# Side-chain replacements in an antibody Fv against a DUF3253 protein

The target is a DUF3253 domain-containing protein from Alphaproteobacteria, and the binder is an antibody Fv made of heavy and light variable domains.

Target sequence: MSETIEDLVFRLASERGLGKTICPTEAAKAAAEQRGEEDWHGRLSDVRAAAVRLARRGKLAVYRKGKPVDPNNFKGIYRIGLPAPDAADETEPEAEAVITDAERSDGGDD

Starting design: VH: QVQLQESGPGLVKPSQTLSLTCSFSGFSLNKKAVGVGWIRQPSGKGLEWLAHIYSGDDTDYNPSLKSRLTISKDTSKNQVSLKITSVTAADTAVYFCAHRNGLRLRKEYWGQGTLVTVSS VL: DIQMTQSTSSLSASVGDRVTITCRASQSINKFLNWYQQKPGKAVKLLIYYASYLASGVPSRFSGSGSGTDYTLTISSLQQEDFATYFCQQDSLDPVTFGQGTKLEIK

The predicted pose of the binder on its target:
Amino acid sequence: MSETIEDLVFRLASERGLGKTICPTEAAKAAAEQRGEEDWHGRLSDVRAAAVRLARRGKLAVYRKGKPVDPNNFKGIYRIGLPAPDAADETEPEAEAVITDAERSDGGDD
Amino acid sequence: QVQLQESGPGLVKPSQTLSLTCSFSGFSLNKKAVGVGWIRQPSGKGLEWLAHIYSGDDTDYNPSLKSRLTISKDTSKNQVSLKITSVTAADTAVYFCAHRNGLRLRKEYWGQGTLVTVSS
Amino acid sequence: DIQMTQSTSSLSASVGDRVTITCRASQSINKFLNWYQQKPGKAVKLLIYYASYLASGVPSRFSGSGSGTDYTLTISSLQQEDFATYFCQQDSLDPVTFGQGTKLEIK
């Protein structure tokens, strides 16, 4: 009995280890191979859904350009890995008074 | 600043439903990847994980107990509840709730626990 | 389920001693191993996560190590406030499971 795609994604990211990531393509290829499928492209959406579910539980994180992103709101190239243990807690302080030029936006001035 | 406190009935008769409430402050379940779980410790025994509920609607249950457990939340009251049906003496334990930051494991806060005794 | 075993249920030691507490998993848990401190009348405290990382606010005399199935918690110079029960917990595979605890008694 093959493992679920969610279990596969968690296992691959965990085997890669803390501080490293996997790409969705390698997970999709592994999922297709386990199922006897030659075309892995159809598994990319399954891998993305699994990564999002795992990230919502805090078991993994979705990374873009080496930084964790919101699993429910990201686009483009991403990687999957264990959550970073040393990073600052990102769940609370949006109340910082410091605003850089790069952060001034029409939406954020309301 | 994070605080959690369990409340429960103290004494429950066999076959009844045990209801527990975790009241918390210093965080909110309307943020992503934040969870509250329930853990119990029978007298003289180790800790046993029961269930987690997350800021979304995701829930996870200990499979050996899943048929008797229900975890729920009231985000507006900052409360999480656990129900355990058809209790027996084996459910006698100290029950803890704990806050888990789902994005990181380096911060984790527990309540002090509440004793529940199942006795006829 | 993954069984977590702490073979020593109680240890006695003096202030200043180096103390090591061990934890064994019934299968490899890939460093998904946490250590907790439980004192009577107080909330349980996370000490170590992912086998070797100190939780926020934990004194540096605490350290963790291990891989595969065998893990250790070390207190390099025991202090009076370290009197407590210590337990390990794996979160590699659901259900999350705990060791039964090691009570550290200070002479």

Binder residues carry the prefix H: for the heavy chain or L: for the light chain, and residues without a prefix belong to the target. Numbering runs sequentially along each chain and follows no antibody scheme. All structures and outcomes here are computed, and none has been checked by experiment.

The site includes a helical stretch from Asp7 to Glu15, a basic patch formed by Arg56, Arg57 and Lys59, and a loop around Asp70. Leu18, Leu82, Pro83 and Pro85 supply nonpolar surface, beyond which the chain turns acidic. In the starting design, H:Tyr54, H:Asp58, H:Asp60 and L:Asp94 face the basic patch, while aromatic residues of the light chain lie against Phe10 and the nonpolar surface.

Each trial is made on the best design so far, called the working design, and is compared with it.

## The heavy chain beside Asp70 and Gly58

Trial 1 makes the replacement H:Lys32Tyr in CDR-H1, and the modelled interface improves. The lysine rests against Asp70 without forming a salt bridge. The tyrosine keeps that contact and also reaches Pro71 as the binder shifts its position. Aromatic rings often pack well against proline, which may be the source of the gain. H:Tyr32 enters the working design.

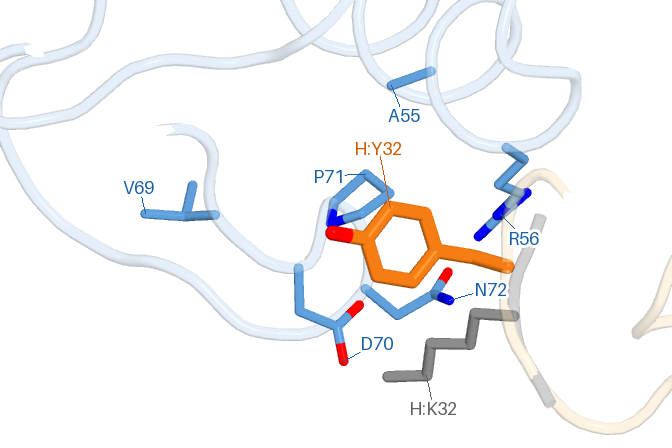
H:Lys32Tyr beside Arg56, Asp70 and Pro71, with the old side chain in gray, the new one in orange and target residues in blue. In every panel, a dashed line is a polar contact in that particular model; a bond that most other predictions lack is treated as absent in the text.

Trial 2 introduces H:Gly102Ala in CDR-H3, and the modelled interface deteriorates. The glycine only grazes Gly58 and Pro83, whereas the alanine presses against Gly58 and the pose changes. An added contact is not always a benefit: there may be too little room for a methyl group, or the loop may need a backbone shape that glycine adopts more easily. The glycine stays.

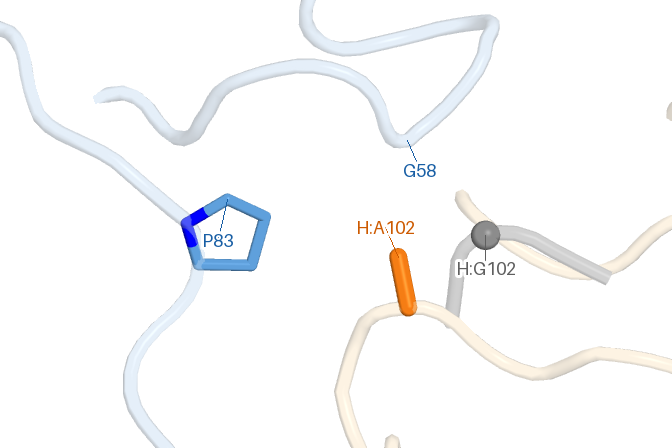
H:Gly102Ala with the target's Gly58 and Pro83.

## The light chain at Leu18 and the first helix

With L:Tyr50Ile in CDR-L2, trial 3 makes the modelled interface deteriorate sharply. The tyrosine lies against Leu18 and Leu82, but the isoleucine loses both and merely brushes Pro85. The binder moves, and a new contact between H:Arg106 and Asp89 does not make up the loss. Although isoleucine is hydrophobic, its shorter, branched shape probably cannot cover the leucines as the ring does. L:Tyr50 is retained.

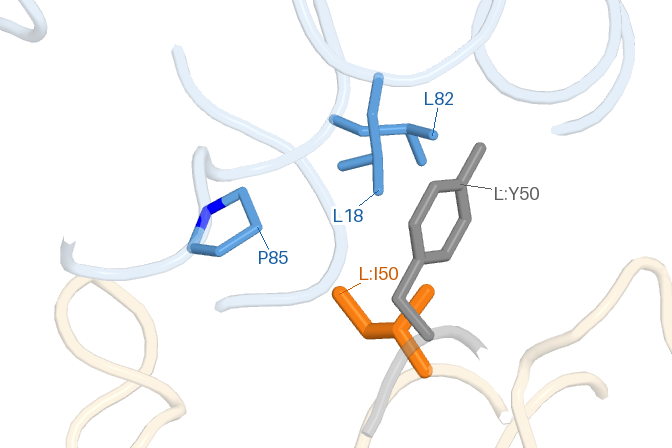
L:Tyr50Ile among Leu18, Leu82 and Pro85.

Trial 4 places L:Asn30Tyr in CDR-L1, and the modelled interface improves. The asparagine has no consistent partner, while the tyrosine lies along Arg11, Ser14 and Glu15, which share a face of the helix. The pose adjusts and L:Phe32 gives up its contact with Ser14. The likely benefit is that a broad ring covers helix surface that asparagine leaves unused. L:Tyr30 is carried forward alongside H:Tyr32.

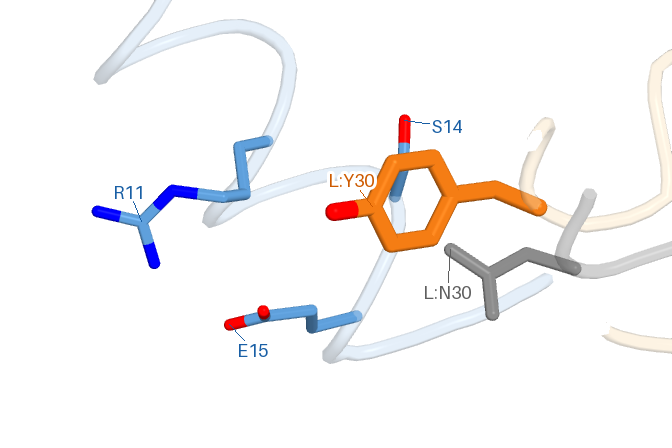
L:Asn30Tyr next to the helix residues Arg11, Ser14 and Glu15.

## CDR-H2 at the basic patch

Trial 5, H:Tyr54Phe, leaves the modelled interface essentially unchanged. Both rings sit against Arg57, so the tyrosine hydroxyl seems to add little here. With no clear gain, the working design keeps the tyrosine.

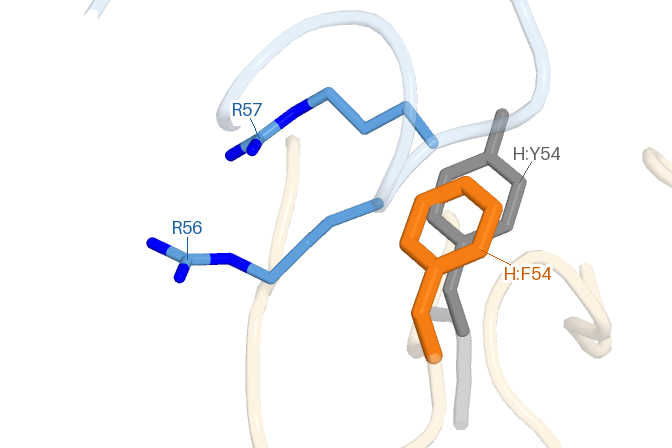
H:Tyr54Phe beside Arg56 and Arg57.

In trial 6 the replacement is H:Asp58Asn, and the modelled interface deteriorates severely. The aspartate lies against Arg56 and Arg57 and forms a salt bridge with the latter. Asparagine is nearly the same size but uncharged, and it keeps only a glancing contact with Arg56. In the altered pose L:Asp94 picks up a salt bridge to Arg57, while H:Leu105 leaves Pro85. Because the shape of the side chain changes so little, the lost charge is the most plausible cause. H:Asp58 remains.

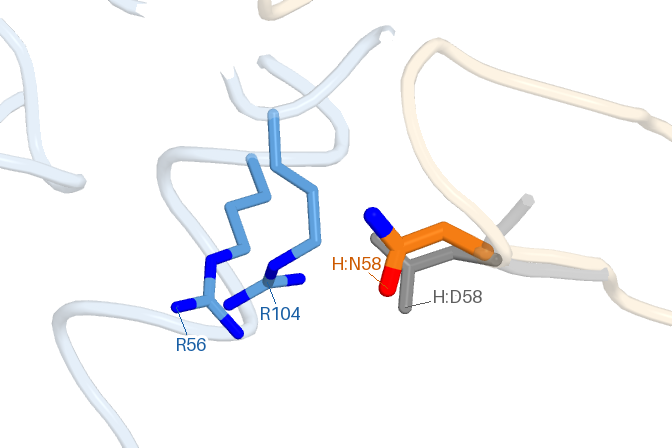
H:Asp58Asn with the target's Arg56 and Arg104, the old binder superposed on the new pose.

## Around Arg11, Glu15 and Gly58

Trial 7 tests L:Tyr30Leu, under which the modelled interface deteriorates. Leucine still touches Ser14 and Glu15, and L:Phe32 regains Ser14, but the packing against Arg11 is gone. This suggests that a nonpolar side chain is not enough, and that the reach of the ring matters. The replacement is dropped.

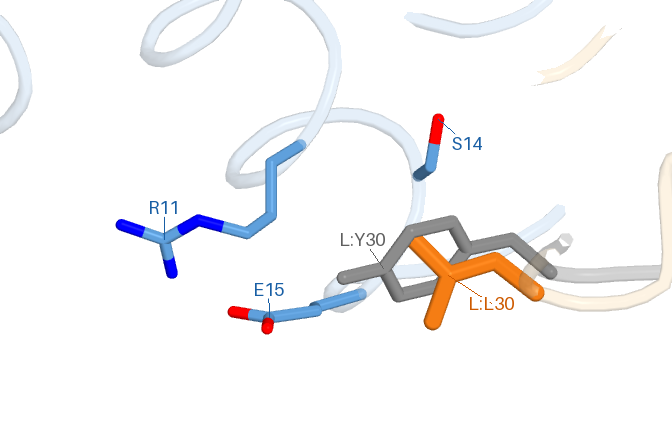
L:Tyr30Leu with Arg11, Ser14 and Glu15.

Trial 8 combines H:Gly102Asn with L:Tyr30Phe, and the modelled interface deteriorates. Where the glycine made only light contact, the asparagine meets Gly58 and hydrogen-bonds to the backbone of Arg57. The phenylalanine preserves the tyrosine's contacts with Arg11, Ser14 and Glu15, and the binder as a whole shifts. The earlier alanine result makes the loss of H:Gly102 a reasonable suspect, but a cost from removing the tyrosine hydroxyl cannot be excluded. Neither replacement is kept.

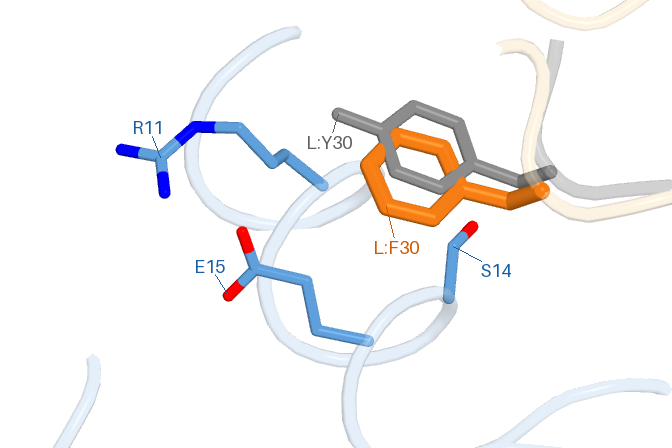
L:Tyr30Phe alongside Arg11, Ser14 and Glu15.

After L:Tyr30Arg in trial 9, the modelled interface again deteriorates. The arginine touches Arg11 but loses Ser14 and Glu15, and it brings its positive charge close to that of Arg11. Repulsion and poorer coverage of the helix probably both contribute. As the pose changes, H:Arg104 gains a hydrogen bond to the backbone of Ala88, L:Phe32 returns to Ser14, and H:Leu105 parts from Pro85. The working design keeps L:Tyr30.

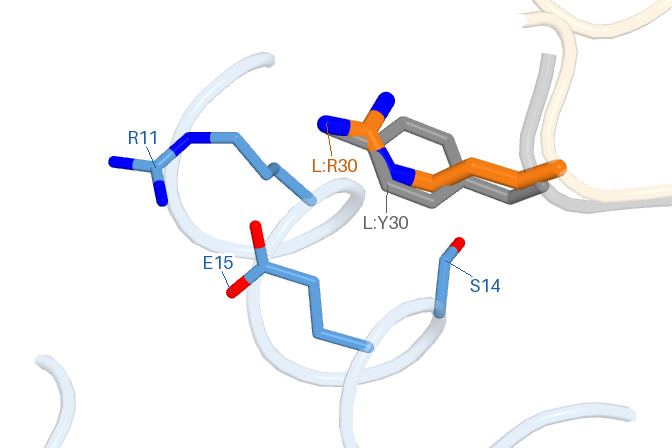
L:Tyr30Arg near the target's Arg11, Ser14 and Glu15.

## Phe10 and the basic patch

Trial 10 pairs L:Phe32Leu in CDR-L1 with L:Ser92Leu in CDR-L3, and the modelled interface stays about level. L:Leu32 holds on to Phe10 but loses the phenylalanine's contact with Leu82. L:Leu92 settles against Phe10, where the serine only skimmed Phe10 and Lys59. The binder also moves, giving L:Tyr50 a hydrogen bond to the backbone of Leu18 and taking H:Leu105 off Pro85. Gains and losses may cancel, although the pair cannot reveal what either does alone. Both are set aside.

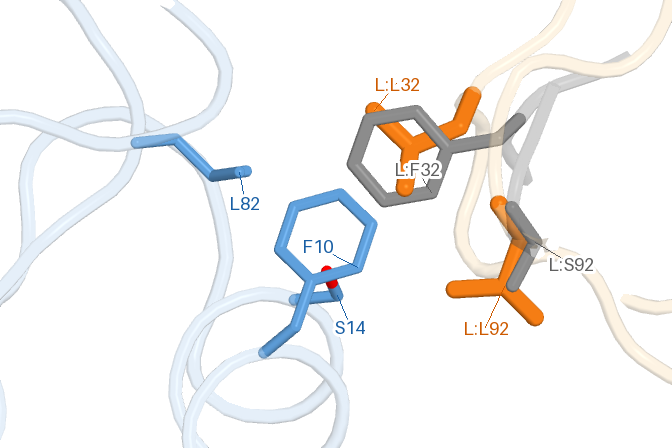
L:Phe32Leu and L:Ser92Leu with Phe10, Ser14 and Leu82.

L:Ser92Pro, in trial 11, makes no appreciable difference to the modelled interface. Proline turns the serine's faint contacts with Phe10 and Lys59 into closer packing. In addition, L:Leu93 meets Phe10 and L:Phe32 meets Ser14. The contacts do not explain why these additions bring no gain, and the proline is not adopted.

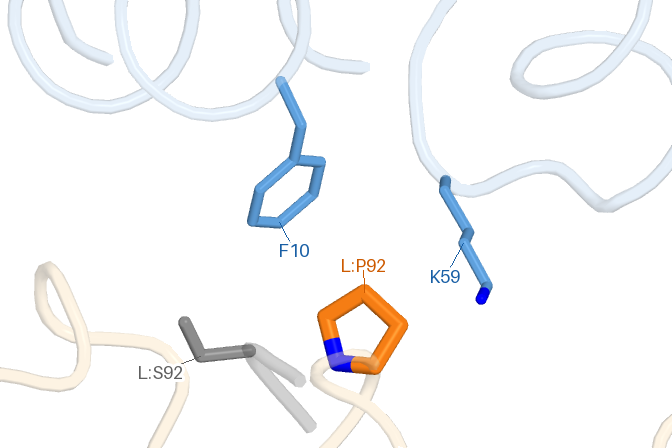
L:Ser92Pro beside Phe10 and Lys59, with the old binder overlaid on the new pose.

Trial 12 makes H:Tyr54Glu in CDR-H2, and the modelled interface deteriorates greatly. A glutamate next to Arg57 might seem a natural match, yet it only rests against the arginine, as the tyrosine did, and forms no salt bridge. Meanwhile H:Asp58 loses both its packing and its salt bridge with Arg57, and L:Asp94 loses its salt bridge with Lys59. Since phenylalanine is tolerated here, a ring may help hold Arg57 in place, while another carboxylate near H:Asp58 and H:Asp60 may upset the existing charge pairs. H:Tyr54 stays.

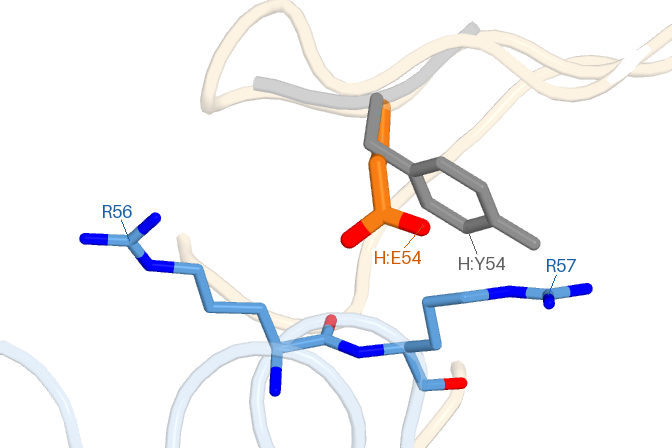
H:Tyr54Glu with Arg56 and Arg57, the old binder superposed on the new pose.

Trial 13 brings in L:Phe32His and L:Ser92Tyr together, and the modelled interface improves. Histidine keeps the phenylalanine's contacts with Phe10 and Leu82 and adds a hydrogen bond to Ser14. L:Tyr92, much larger than the serine, lies against Phe10 and Arg11 and makes a hydrogen bond to Lys59 through its own backbone.

The pose shifts as well. L:Tyr30 gains a hydrogen bond to Glu15 and L:Leu93 reaches Asp7, while H:Leu105 loses Pro85 and the salt bridge between L:Asp94 and Lys59 breaks. Fuller coverage of the helix, with added polar contacts, plausibly outweighs these losses, but neither replacement can be credited alone. Both join the working design.

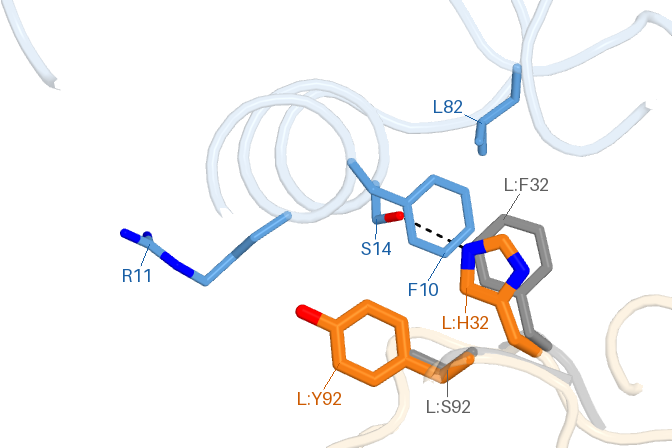
L:Phe32His and L:Ser92Tyr among Phe10, Arg11, Ser14 and Leu82, with the old binder overlaid on the new pose.

## CDR-L2 near Pro85 and the acidic stretch

With L:Leu54Arg in trial 14, the modelled interface holds about steady. The pose changes, but neither leucine nor arginine makes a lasting contact with the target. A positive charge could in principle suit the acidic stretch around Asp89 and Glu90, yet it apparently finds no partner from this position. The leucine is kept.

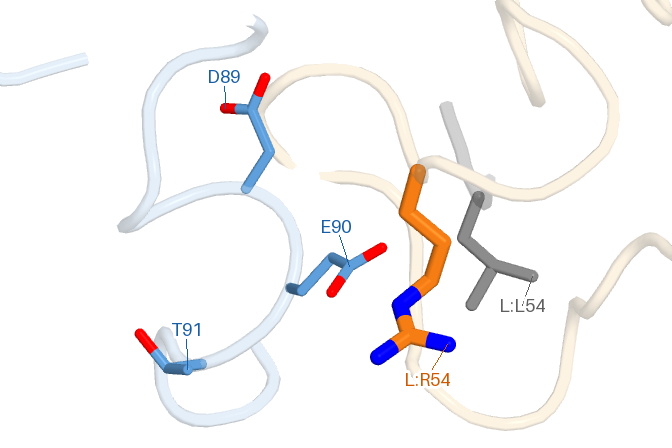
L:Leu54Arg with the target's Asp89, Glu90 and Thr91.

Trial 15 introduces L:Tyr53Phe, and the modelled interface is much as before. Either ring lies against Leu18 and Pro85, which suggests that the contact relies on nonpolar surface and has little need of the hydroxyl. The working design retains L:Tyr53.

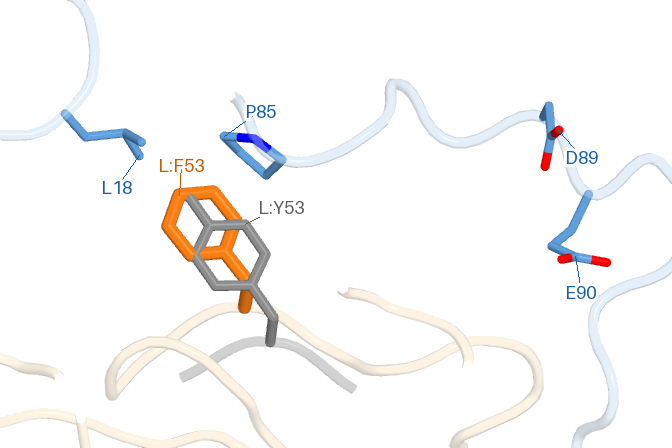
L:Tyr53Phe with Leu18, Pro85, Asp89 and Glu90.

## The interface as a whole

The best design is the one from trial 13, which carries H:Lys32Tyr, L:Asn30Tyr, L:Phe32His and L:Ser92Tyr. Its modelled interface is greatly improved over that of the starting design and is predicted with confidence.

Final design: VH: QVQLQESGPGLVKPSQTLSLTCSFSGFSLNKYAVGVGWIRQPSGKGLEWLAHIYSGDDTDYNPSLKSRLTISKDTSKNQVSLKITSVTAADTAVYFCAHRNGLRLRKEYWGQGTLVTVSS VL: DIQMTQSTSSLSASVGDRVTITCRASQSIYKHLNWYQQKPGKAVKLLIYYASYLASGVPSRFSGSGSGTDYTLTISSLQQEDFATYFCQQDYLDPVTFGQGTKLEIK

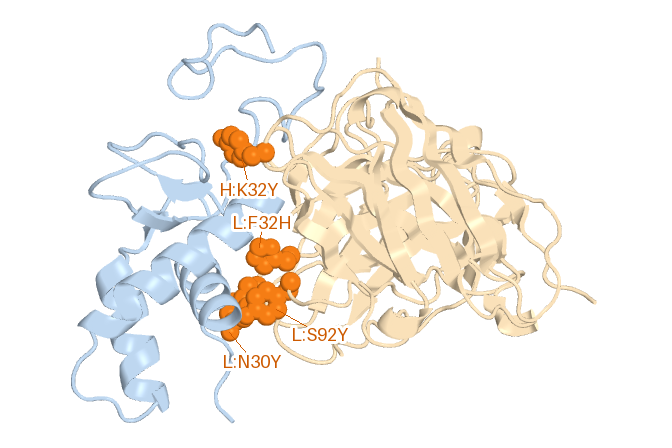
The whole final complex, with the target in pale blue, the binder in pale orange and the side chains that differ from the start as orange spheres.

Along the target's first helix, the predictions favor rings that combine packing with hydrogen bonding. Tyrosine at L:30 spans Arg11, Ser14 and Glu15 and does better than asparagine, leucine or arginine. L:His32 and L:Tyr92 are favored as a pair around Phe10. On the loops, the predictions prefer tyrosine at H:32 against Asp70 and Pro71, and tyrosine at L:50 across Leu18 and Leu82. Either tyrosine or phenylalanine serves at L:53.

At the basic patch, the predictions favor a negative charge at H:58 beside an aromatic ring at H:54, with or without its hydroxyl. In the final model H:Asp58 forms salt bridges with Arg56 and Arg57, and H:Asp60, which no trial varies, also pairs with Arg57. Nearby, H:102 appears best left as glycine.

The changes with the largest predicted cost, and so the ones most worth avoiding, are neutralizing H:Asp58, putting glutamate at H:54 and exchanging the ring at L:50 for isoleucine. A positive charge at L:30, next to Arg11, is also disfavored. Overall, the predictions favor a binder that covers the helix and nonpolar loops with aromatic side chains and meets Arg56 and Arg57 with well-placed aspartates and a supporting ring.